Scientist: The target is D-alanine--poly(phosphoribitol) ligase subunit 2 from Pseudonocardia.

Its sequence is: MNHVGAPSESVEARVRGIVEDLLTVSVVSVDVDLVDTGLLDSLALVTIIGGMEDEFGCELPLEEFDPSDFRTITGIAAFVQRVGVAEALPSAAADA

The starting minibinder is: QEIDDWKEEAEEILDNRDYEEMEKFIDRFEPMLMRMFERRARRSRRGRERRLRNIKRLFKRLKRMDPEKAADFLVSLLEFAIENQ

The predicted pose of the binder on its target:
């Protein structure tokens, strides 16, 4: 039980899975504009922030928050990579 | 309506630098946001509990933050809500 490093799933794929689960939707592309499609609103945005923190085990820097980063799964993935979410976090373990 | 009222209040608190009022605002806003979330009729009960937990954690963080930064976040969130709701 001391293994780190789940299968090599991309940050983008992990973000997609979490976003689809939290919003109870399936998207055809990671570049779909979640705002224009009506899938993302202010409540969903708050929920997604918490979901990313749960998935990656890091607090997101709310001081740098910009809602436009969250318009697409690609944007969310870029944000969590930019703020230093390391792949070494044991996301496969049920430690949350 | 309610979202506009909340935004104006948050902006007033920020403009007046009344950070004690910001903490009280956060305490009042959190249950309101959770009520709006419940109104949205989510199908998954598991997902609902997770979402509520995440919202509570977020608001606990806002109370620990620099109040000016917390107010900026809330104003941005409320502006987003007005523009996209």
């Amino acid at each position: 039980m001391n293994h780190v490093g789940a299968p090599s799933e991309s940050v983008e794929a992990r973000v997609r899975g979490i976003v689809e689960d939290l919003l109870t939707v399936s998207v055809v592309s990671v570049d779909v504009d979640l705002v224009d499609t009506g899938l993302l609103d202010s409540l969903a945005l708050v929920t997604i922030i918490g979901g990313m923190e749960d998935e990656f085990g890091c607090e997101l820097p709310l001081e740098e928050f910009d809602p436009s980063d969250f318009r697409t799964i690609t944007g969310i993935a870029a944000f969590v990579q930019r703020v230093g979410v390391a792949e070494a976090l044991p996301s496969a373990a049920a430690d949350a | 309506q309610e979202i506009d009222d909340w935004k104006e209040e948050a902006e007033e608190i920020l403009d007046n630098r009344d950070y004690e009022e910001m903490e009280k605002f956060i305490d009042r806003f959190e249950p309101m946001l959770m009520r709006m979330f419940e109104r949205r009729a989510r199908r998954s009960r598991r997902g609902r509990e997770r979402r509520l937990r995440n919202i509570k954690r977020l608001f606990k963080r806002l109370k620990r933050m620099d109040p000016e930064k917390a107010a900026d976040f809330l104003v941005s969130l409320l502006e987003f809500a007005i523009e996209n709701q």

Colleague: Nothing here is measured; every structure and every effect on binding is predicted.

Scientist: Does Arg57Tyr with Met65Asn in the binder favour or disfavour binding?

Colleague: It strongly disfavours predicted binding. Arg57, on binder helix 3, forms salt bridges with target Glu53 and Asp54 and a hydrogen bond to the Gly50 backbone. Met65, in a binder loop, rests against target Leu62 and Glu63. The mutant has no reliable placement on the target. Losing either the charge or the hydrophobic side chain could be responsible.

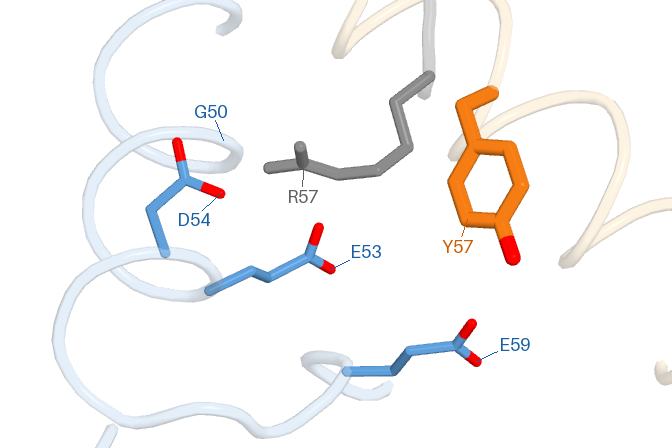
Arg57Tyr overlaid on the earlier pose, with the old side chain gray, the new one orange, and target Gly50, Glu53, Asp54 and Glu59 blue. These views use one predicted model apiece and draw its polar contacts as dashes; a bond that most other predictions lack is treated as absent in the text.

Scientist: Is Arg61Glu harmful or helpful to the complex?

Colleague: Neither; it is predicted to be roughly neutral, so the start remains the running best. On helix 3, Arg61 pairs with target Glu53 and Glu59 and hydrogen-bonds to the Leu60 backbone. Glutamate loses those bonds and faces like charges, but still lies against target Glu59 and Leu62. A new contact between binder Leu62 and target Leu62 may compensate.

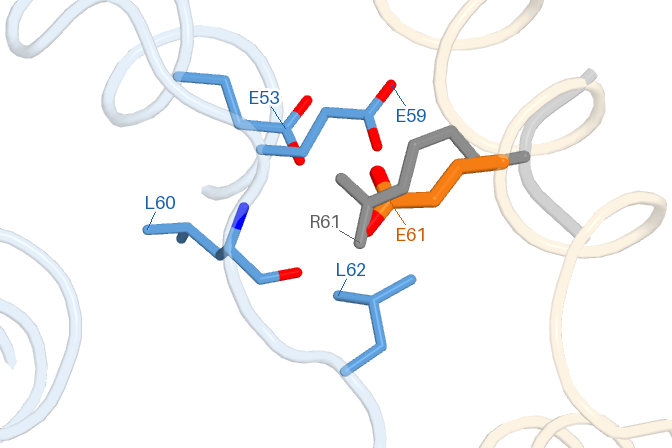
Arg61Glu with target Glu53, Glu59, Leu60 and Leu62.

Scientist: Should I worry about Phe37Met with Met65His?

Colleague: Yes, binding is predicted to worsen greatly. Phe37, on helix 2, normally touches target Leu43, while Met65 meets target Leu62 and Glu63. No dependable bound arrangement emerges, so the new contacts are unknown and neither substitution can be singled out.

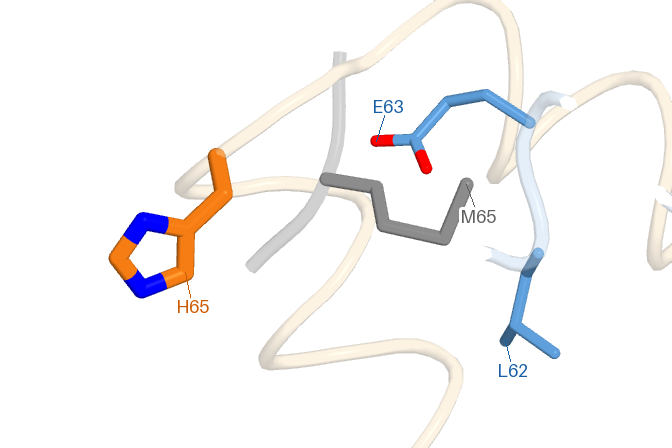
Met65His overlaid on the earlier pose, with target Leu62 and Glu63.

Scientist: If I dropped the mutant with Arg17Gly and Arg51Asn, would I miss a better binder?

Colleague: Yes, keep it; it is predicted to bind better and becomes the running best. Binder position 17, in a loop, has no lasting target contact either way. On helix 3, Asn51 keeps arginine's contact with target Thr47 but loses its hydrogen bond to the target Leu22 backbone. These contacts don't explain the gain.

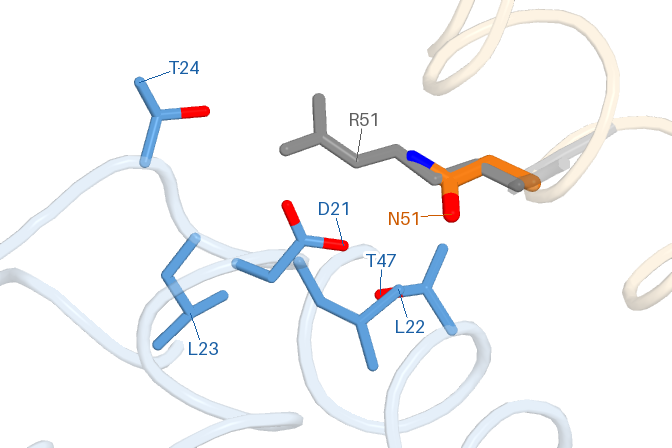
Arg51Asn with target Asp21, Leu22, Thr24 and Thr47.

Scientist: Suppose Asn54Tyr and Leu77His were introduced. What would happen to binding?

Colleague: It would be expected to weaken. Asn54, on helix 3, touches target Gly50; tyrosine also reaches target Thr47 and Gly51 and hydrogen-bonds to Asp54. On helix 4, Leu77 covers target Ser42, Leu45 and Val46, whereas histidine misses Val46. Binder Ser76 also loses target Phe65. A polar ring in that largely hydrophobic patch may cost something, but the tyrosine could too.

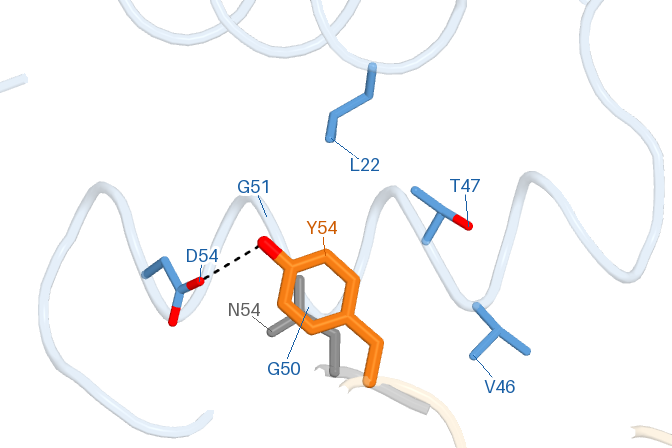
Asn54Tyr with target Thr47, Gly50, Gly51 and Asp54.

Scientist: What impact does Leu77Phe have on binding strength?

Colleague: Predicted strength is essentially unaffected, and the running best stays. Phenylalanine covers target Ser42, Leu45 and Val46 just as leucine does, suggesting that either hydrophobic shape fits. Binder Arg50 loses its salt bridge to target Asp21, and binder Ser76 its contact with target Phe65, without evident net cost.

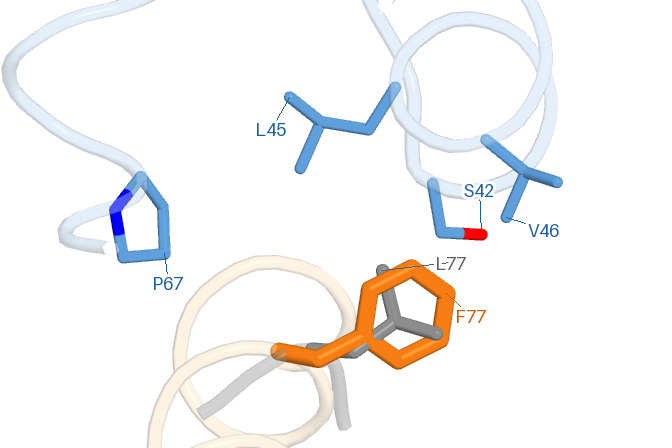
Leu77Phe with target Ser42, Leu45, Val46 and Pro67.

Scientist: Does Arg40Val favour or disfavour binding?

Colleague: It disfavours it in the predictions. Arg40, on helix 2, forms a salt bridge with target Asp41 and leans on Leu43. Valine is uncharged and only grazes that leucine. Arginine probably suits this spot because its long chain supplies packing as well as a charged tip.

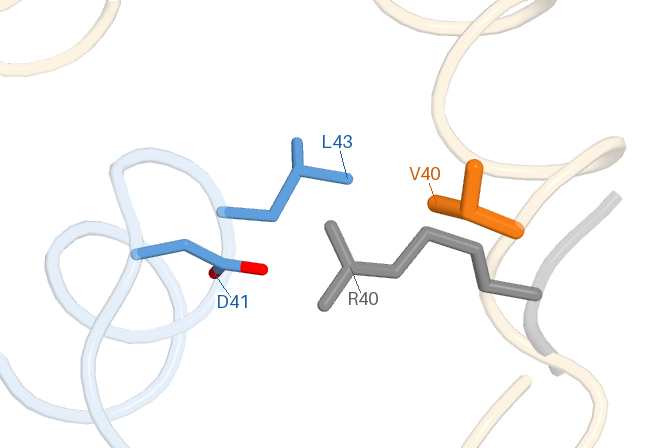
Arg40Val with target Asp41 and Leu43.

Scientist: Is Arg61Lys harmful or helpful?

Colleague: Harmful, as modelled. Lysine keeps arginine's interactions with target Glu53, Leu60 and Leu62 but loses Glu59, and binder Ser76 loses target Phe65. Since glutamate is tolerated here and still touches target Glu59, that packing may matter more than positive charge.

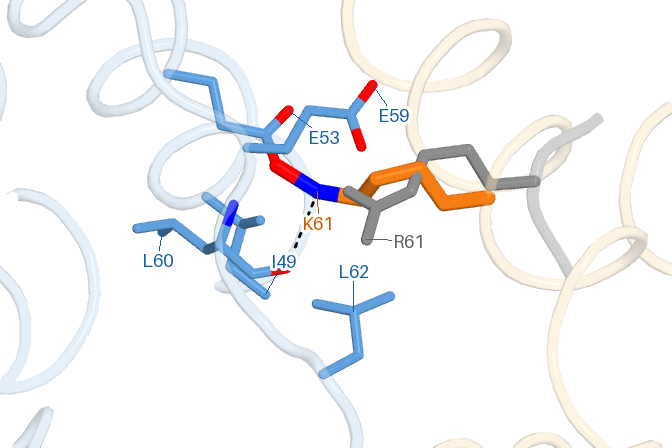
Arg61Lys with target Glu53, Glu59, Leu60 and Leu62.

Scientist: Is Asn54Ala with Arg61Gln any cause for worry?

Colleague: Yes, binding is predicted to worsen. Where binder Asn54 sits against target Gly50, alanine only brushes it and Val46. Gln61 touches target Leu62 and hydrogen-bonds to its backbone and that of Leu60, but loses Glu53 and Glu59. Binder Phe37 and Met65 gain target Val46 and Glu63 respectively, while binder Asn51 loses target Thr47. Losing Glu59 again fits the packing idea, though alanine may contribute.

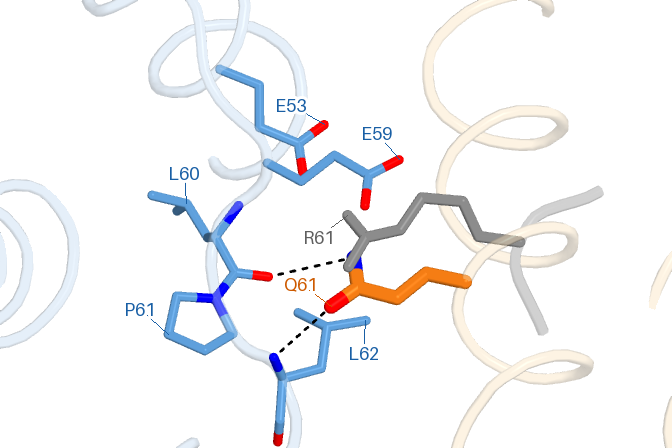
Arg61Gln with target Glu53, Glu59, Leu60 and Leu62.

Scientist: Would dropping Arg50Ile mean missing a better binder?

Colleague: No, drop it; predicted binding declines. Arg50, on helix 3, pairs with target Asp21 and rests on Leu22. Isoleucine cannot form that salt bridge and hardly reaches the leucine. Binder Arg57 and Ser76 also lose target Glu53 and Phe65 respectively, so the cost may be spread across the interface.

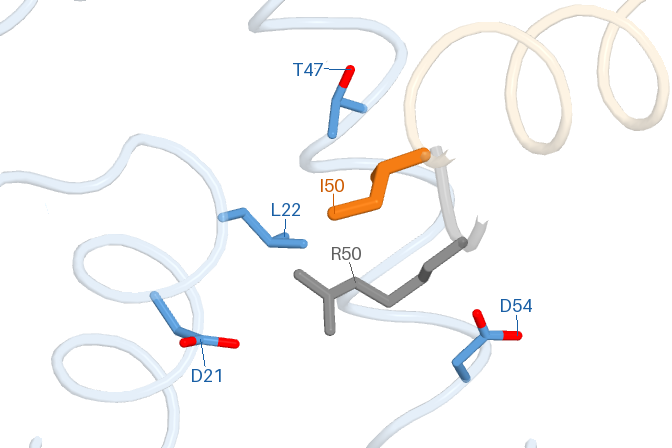
Arg50Ile with target Asp21, Leu22, Thr47 and Asp54.

Scientist: Suppose the binder carried Arg40Phe. What would happen?

Colleague: Binding is predicted to weaken. The salt bridge to target Asp41 disappears, and the ring makes only glancing contact with Leu43. Both a small and a large hydrophobic residue fall short here, which points to arginine's charge and flexible reach.

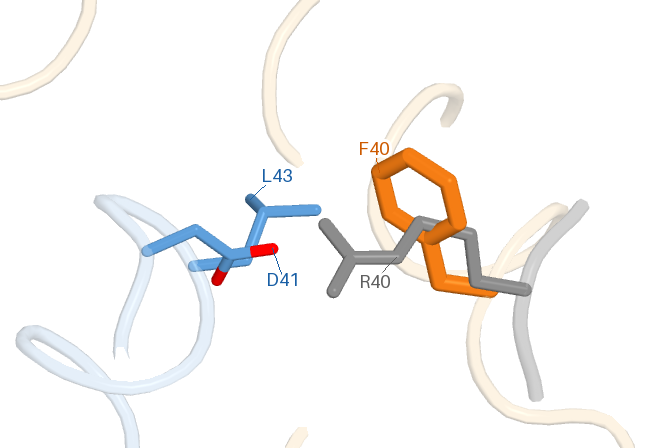
Arg40Phe with target Asp41 and Leu43.

Scientist: Identify the combined impact of Phe37Tyr, Met65Ala, Phe73Tyr and Asn84Gln.

Colleague: Computed binding strength decreases sharply. In the running best, Phe37 meets target Leu43 and Met65 meets target Leu62. On helix 4, Phe73 nestles among target Ile49, Leu62 and Phe65, and binder Asn84 touches target Val35. The mutant cannot be placed with confidence. Burying a hydroxyl in that hydrophobic cluster or shortening the methionine could hurt, but no cause is isolated.

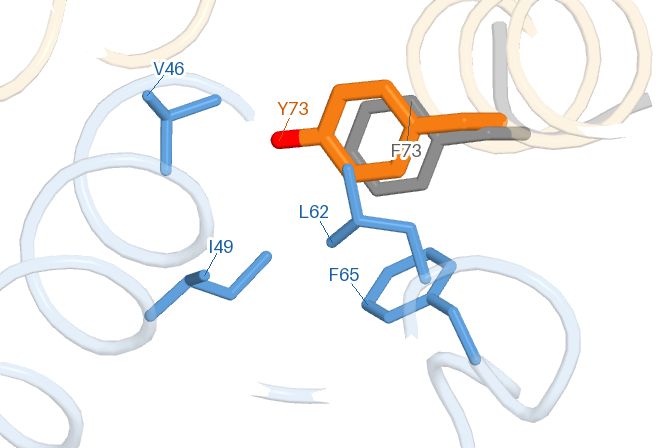
Phe73Tyr overlaid on the earlier pose, with target Val46, Ile49, Leu62 and Phe65.

Scientist: Comment on whether Ser76Thr favours or disfavours binding.

Colleague: It is predicted to disfavour it. On helix 4, both serine and threonine touch target Phe65 and Pro67. Elsewhere, binder Asn84 gains target Asp41 while binder Leu58 loses target Leu62. The branched side chain may nudge the helices, but its own contacts don't explain the decline.

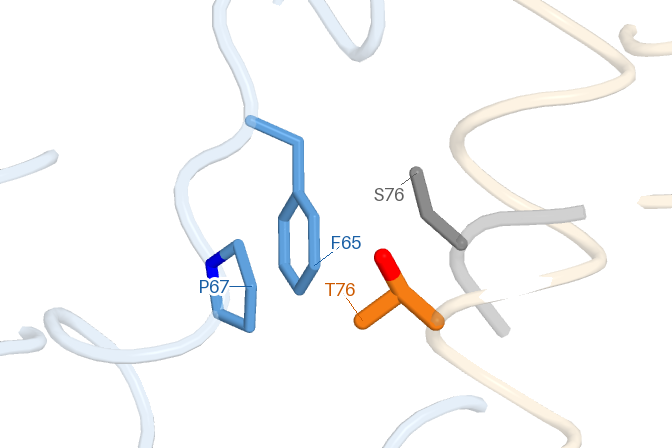
Ser76Thr with target Phe65 and Pro67.

Scientist: Is Met65Gly with Phe73Met harmful or helpful?

Colleague: Very harmful, by prediction. Both original residues touch target Leu62, and Phe73 also meets target Ile49 and Phe65. Glycine removes a side chain, methionine replaces a rigid ring, and no trustworthy complex results. Every mutant so far that replaces Met65 behaves this way, which suggests it matters, although each carries other substitutions.

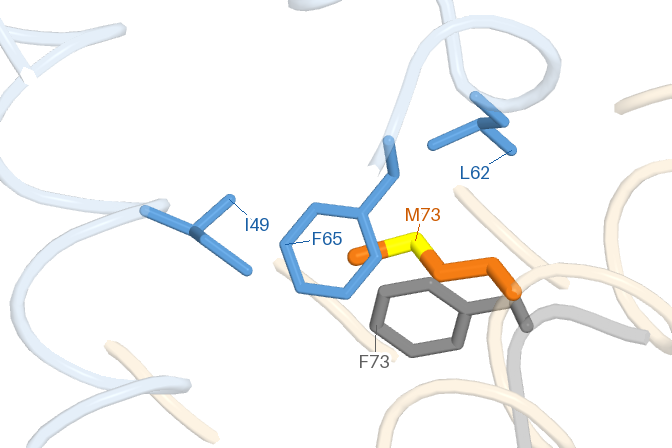
Phe73Met with target Ile49, Leu62 and Phe65.

Scientist: Should I worry about combining Gly47Arg, Arg61Glu, Ser76Lys and Leu77Phe?

Colleague: No, this is expected to enhance binding, and all four enter the running best. On helix 3, Arg47 brushes target Asp21 and Thr24, where glycine has no stable contact. Lys76 keeps target Pro67 and trades packing against Phe65 for a hydrogen bond to its backbone. Glu61 again gives up arginine's polar bonds but touches target Glu59 and Leu62, and Phe77 keeps leucine's partners. Binder Phe37 and Met65 gain target Val46 and Glu63, while binder Asn51 loses target Thr47. Arg61Glu and Leu77Phe are each neutral alone, so the gain may come from the other two or from the combination.

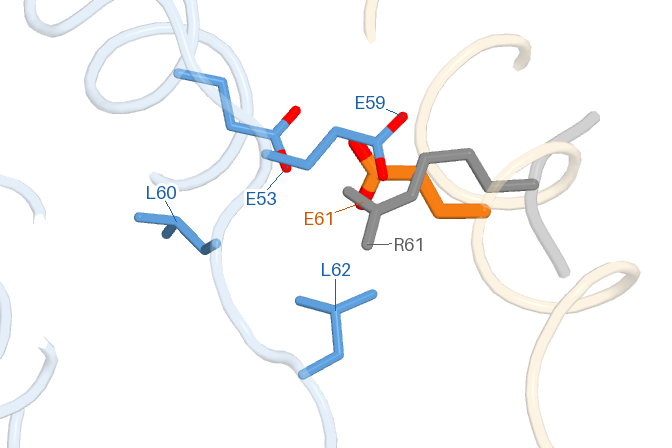
Arg61Glu in the combined mutant, with target Glu53, Glu59, Leu60 and Leu62.

Scientist: If I left out Asn54Met, would I miss a better binder?

Colleague: No, leave it out; predicted binding declines steeply. Methionine keeps asparagine's contact with target Gly50 and adds Val46 and Ile49, so the contacts alone don't account for this. Perhaps a small polar residue fits better where the helices approach closely.

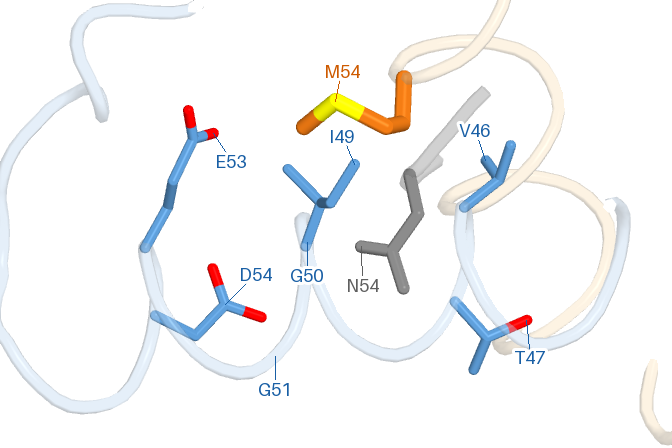
Asn54Met with target Val46, Ile49, Gly50 and Asp54.

Scientist: Suppose Lys60Ala were introduced. What then?

Colleague: Binding is predicted to improve, making this the running best. Neither residue at this helix 3 position holds a target contact. Elsewhere, binder Arg47 gains a salt bridge to target Asp21, and binder Asn51 and Asn54 gain target Thr47 and Asp54 respectively. Binder Phe37 and Leu58 lose target Val46, and binder Arg50 loses target Leu22. The benefit seems indirect, perhaps reflecting alanine's preference for helices.

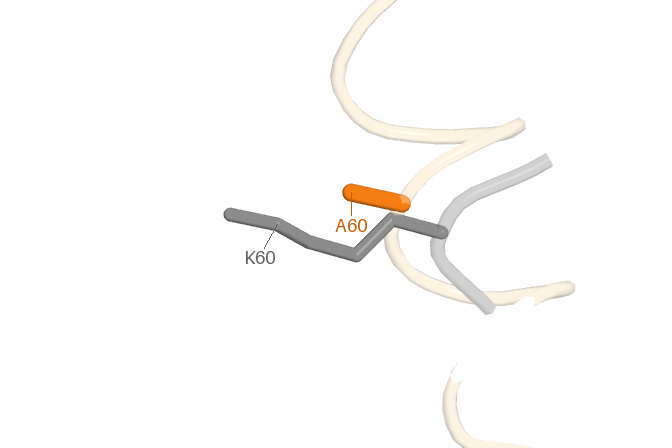
Lys60Ala, with no target residue near enough to draw.

Scientist: What impact do Arg50Leu and Asn54Asp have together?

Colleague: Modelled binding strength decreases. Leu50 gives up the salt bridge to target Asp21 and only skims Leu43. Binder Asn54 touches target Gly50 and Asp54; its replacement puts a negative charge beside that same target aspartate. The binder shifts: its Leu33 and Met36 leave target Leu43, and its Arg47 loses target Asp21, while its Phe37 gains target Ser42 and Val46 and its Leu58 regains Val46. Lost attraction and added repulsion are both plausible causes.

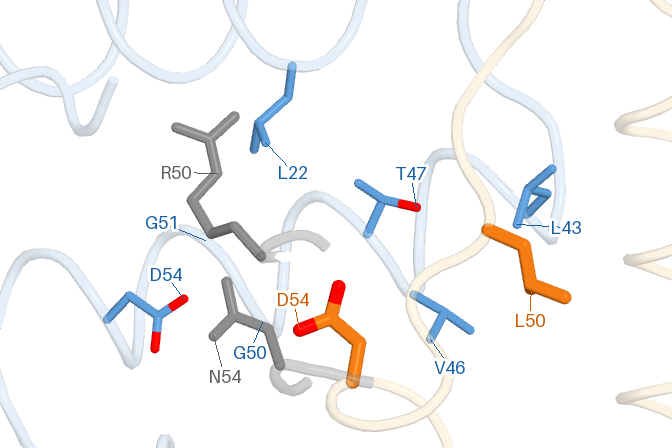
Asn54Asp and Arg50Leu with target Leu22, Leu43, Gly50 and Asp54.

Scientist: Do Arg40Gly, Arg50Leu, Leu58Val and Phe80Met together favour or disfavour binding?

Colleague: They strongly disfavour predicted binding. Gly40 loses target Asp41 and Leu43, and Leu50 merely grazes target Asp21 and Leu22, so both salt bridges go. On helix 3, Val58 keeps target Ile49 but swaps Leu62 for Val46. Phe80, on helix 4, spans target Val35, Leu40, Asp41, Ser42, Leu45 and Pro67; methionine retains only Leu45 and Pro67. Binder Arg47 gains target Thr24, and binder Asn54 moves from target Asp54 to Thr47. The losses probably add up, but their shares are unknown.

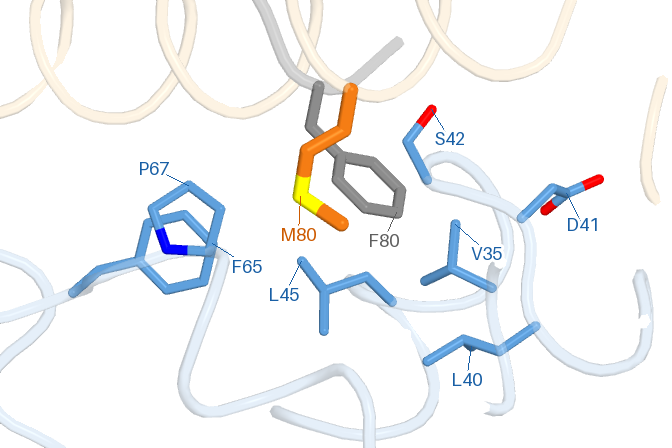
Phe80Met with target Val35, Leu40, Asp41, Ser42, Leu45 and Pro67.

Scientist: Which design is best overall?

Colleague: The one carrying Arg17Gly, Gly47Arg, Arg51Asn, Lys60Ala, Arg61Glu, Ser76Lys and Leu77Phe. It is predicted to bind far better than the start, with a confidently modelled interface.

Its sequence is: QEIDDWKEEAEEILDNGDYEEMEKFIDRFEPMLMRMFERRARRSRRRRERNLRNIKRLFAELKRMDPEKAADFLVKFLEFAIENQ

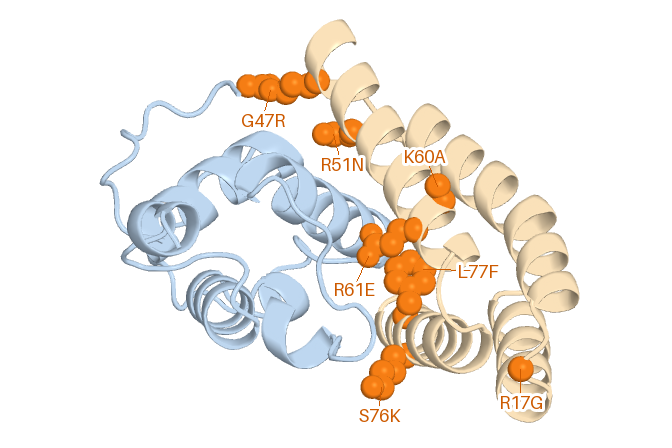
The final complex, with the target pale blue, the binder pale orange, and side chains that differ from the start as orange spheres.

Scientist: So what does this target want from a binder?

Colleague: The predictions favour a hydrophobic centre with arginines at its edge. Binder Leu58, Met65 and Phe73 gather around target Leu62. Leucine or phenylalanine at binder position 77 covers target Leu45 and Val46, beside the broad contact of binder Phe80. Binder Arg40 pairs with target Asp41, and binder Arg47 and Arg50 with target Asp21. Binder position 54 does best as a small, neutral asparagine. Lysine at binder position 76 reaches the target backbone, though its benefit is never isolated, and position 61 accepts arginine or glutamate, both of which lie against target Glu59.

The predictions argue against hydrophobic replacements for binder Arg40, Arg50 or Asn54, lysine at 61 and threonine at 76. They also favour leaving binder Met65, Phe73 and Phe80 alone, although that evidence comes only from combined substitutions.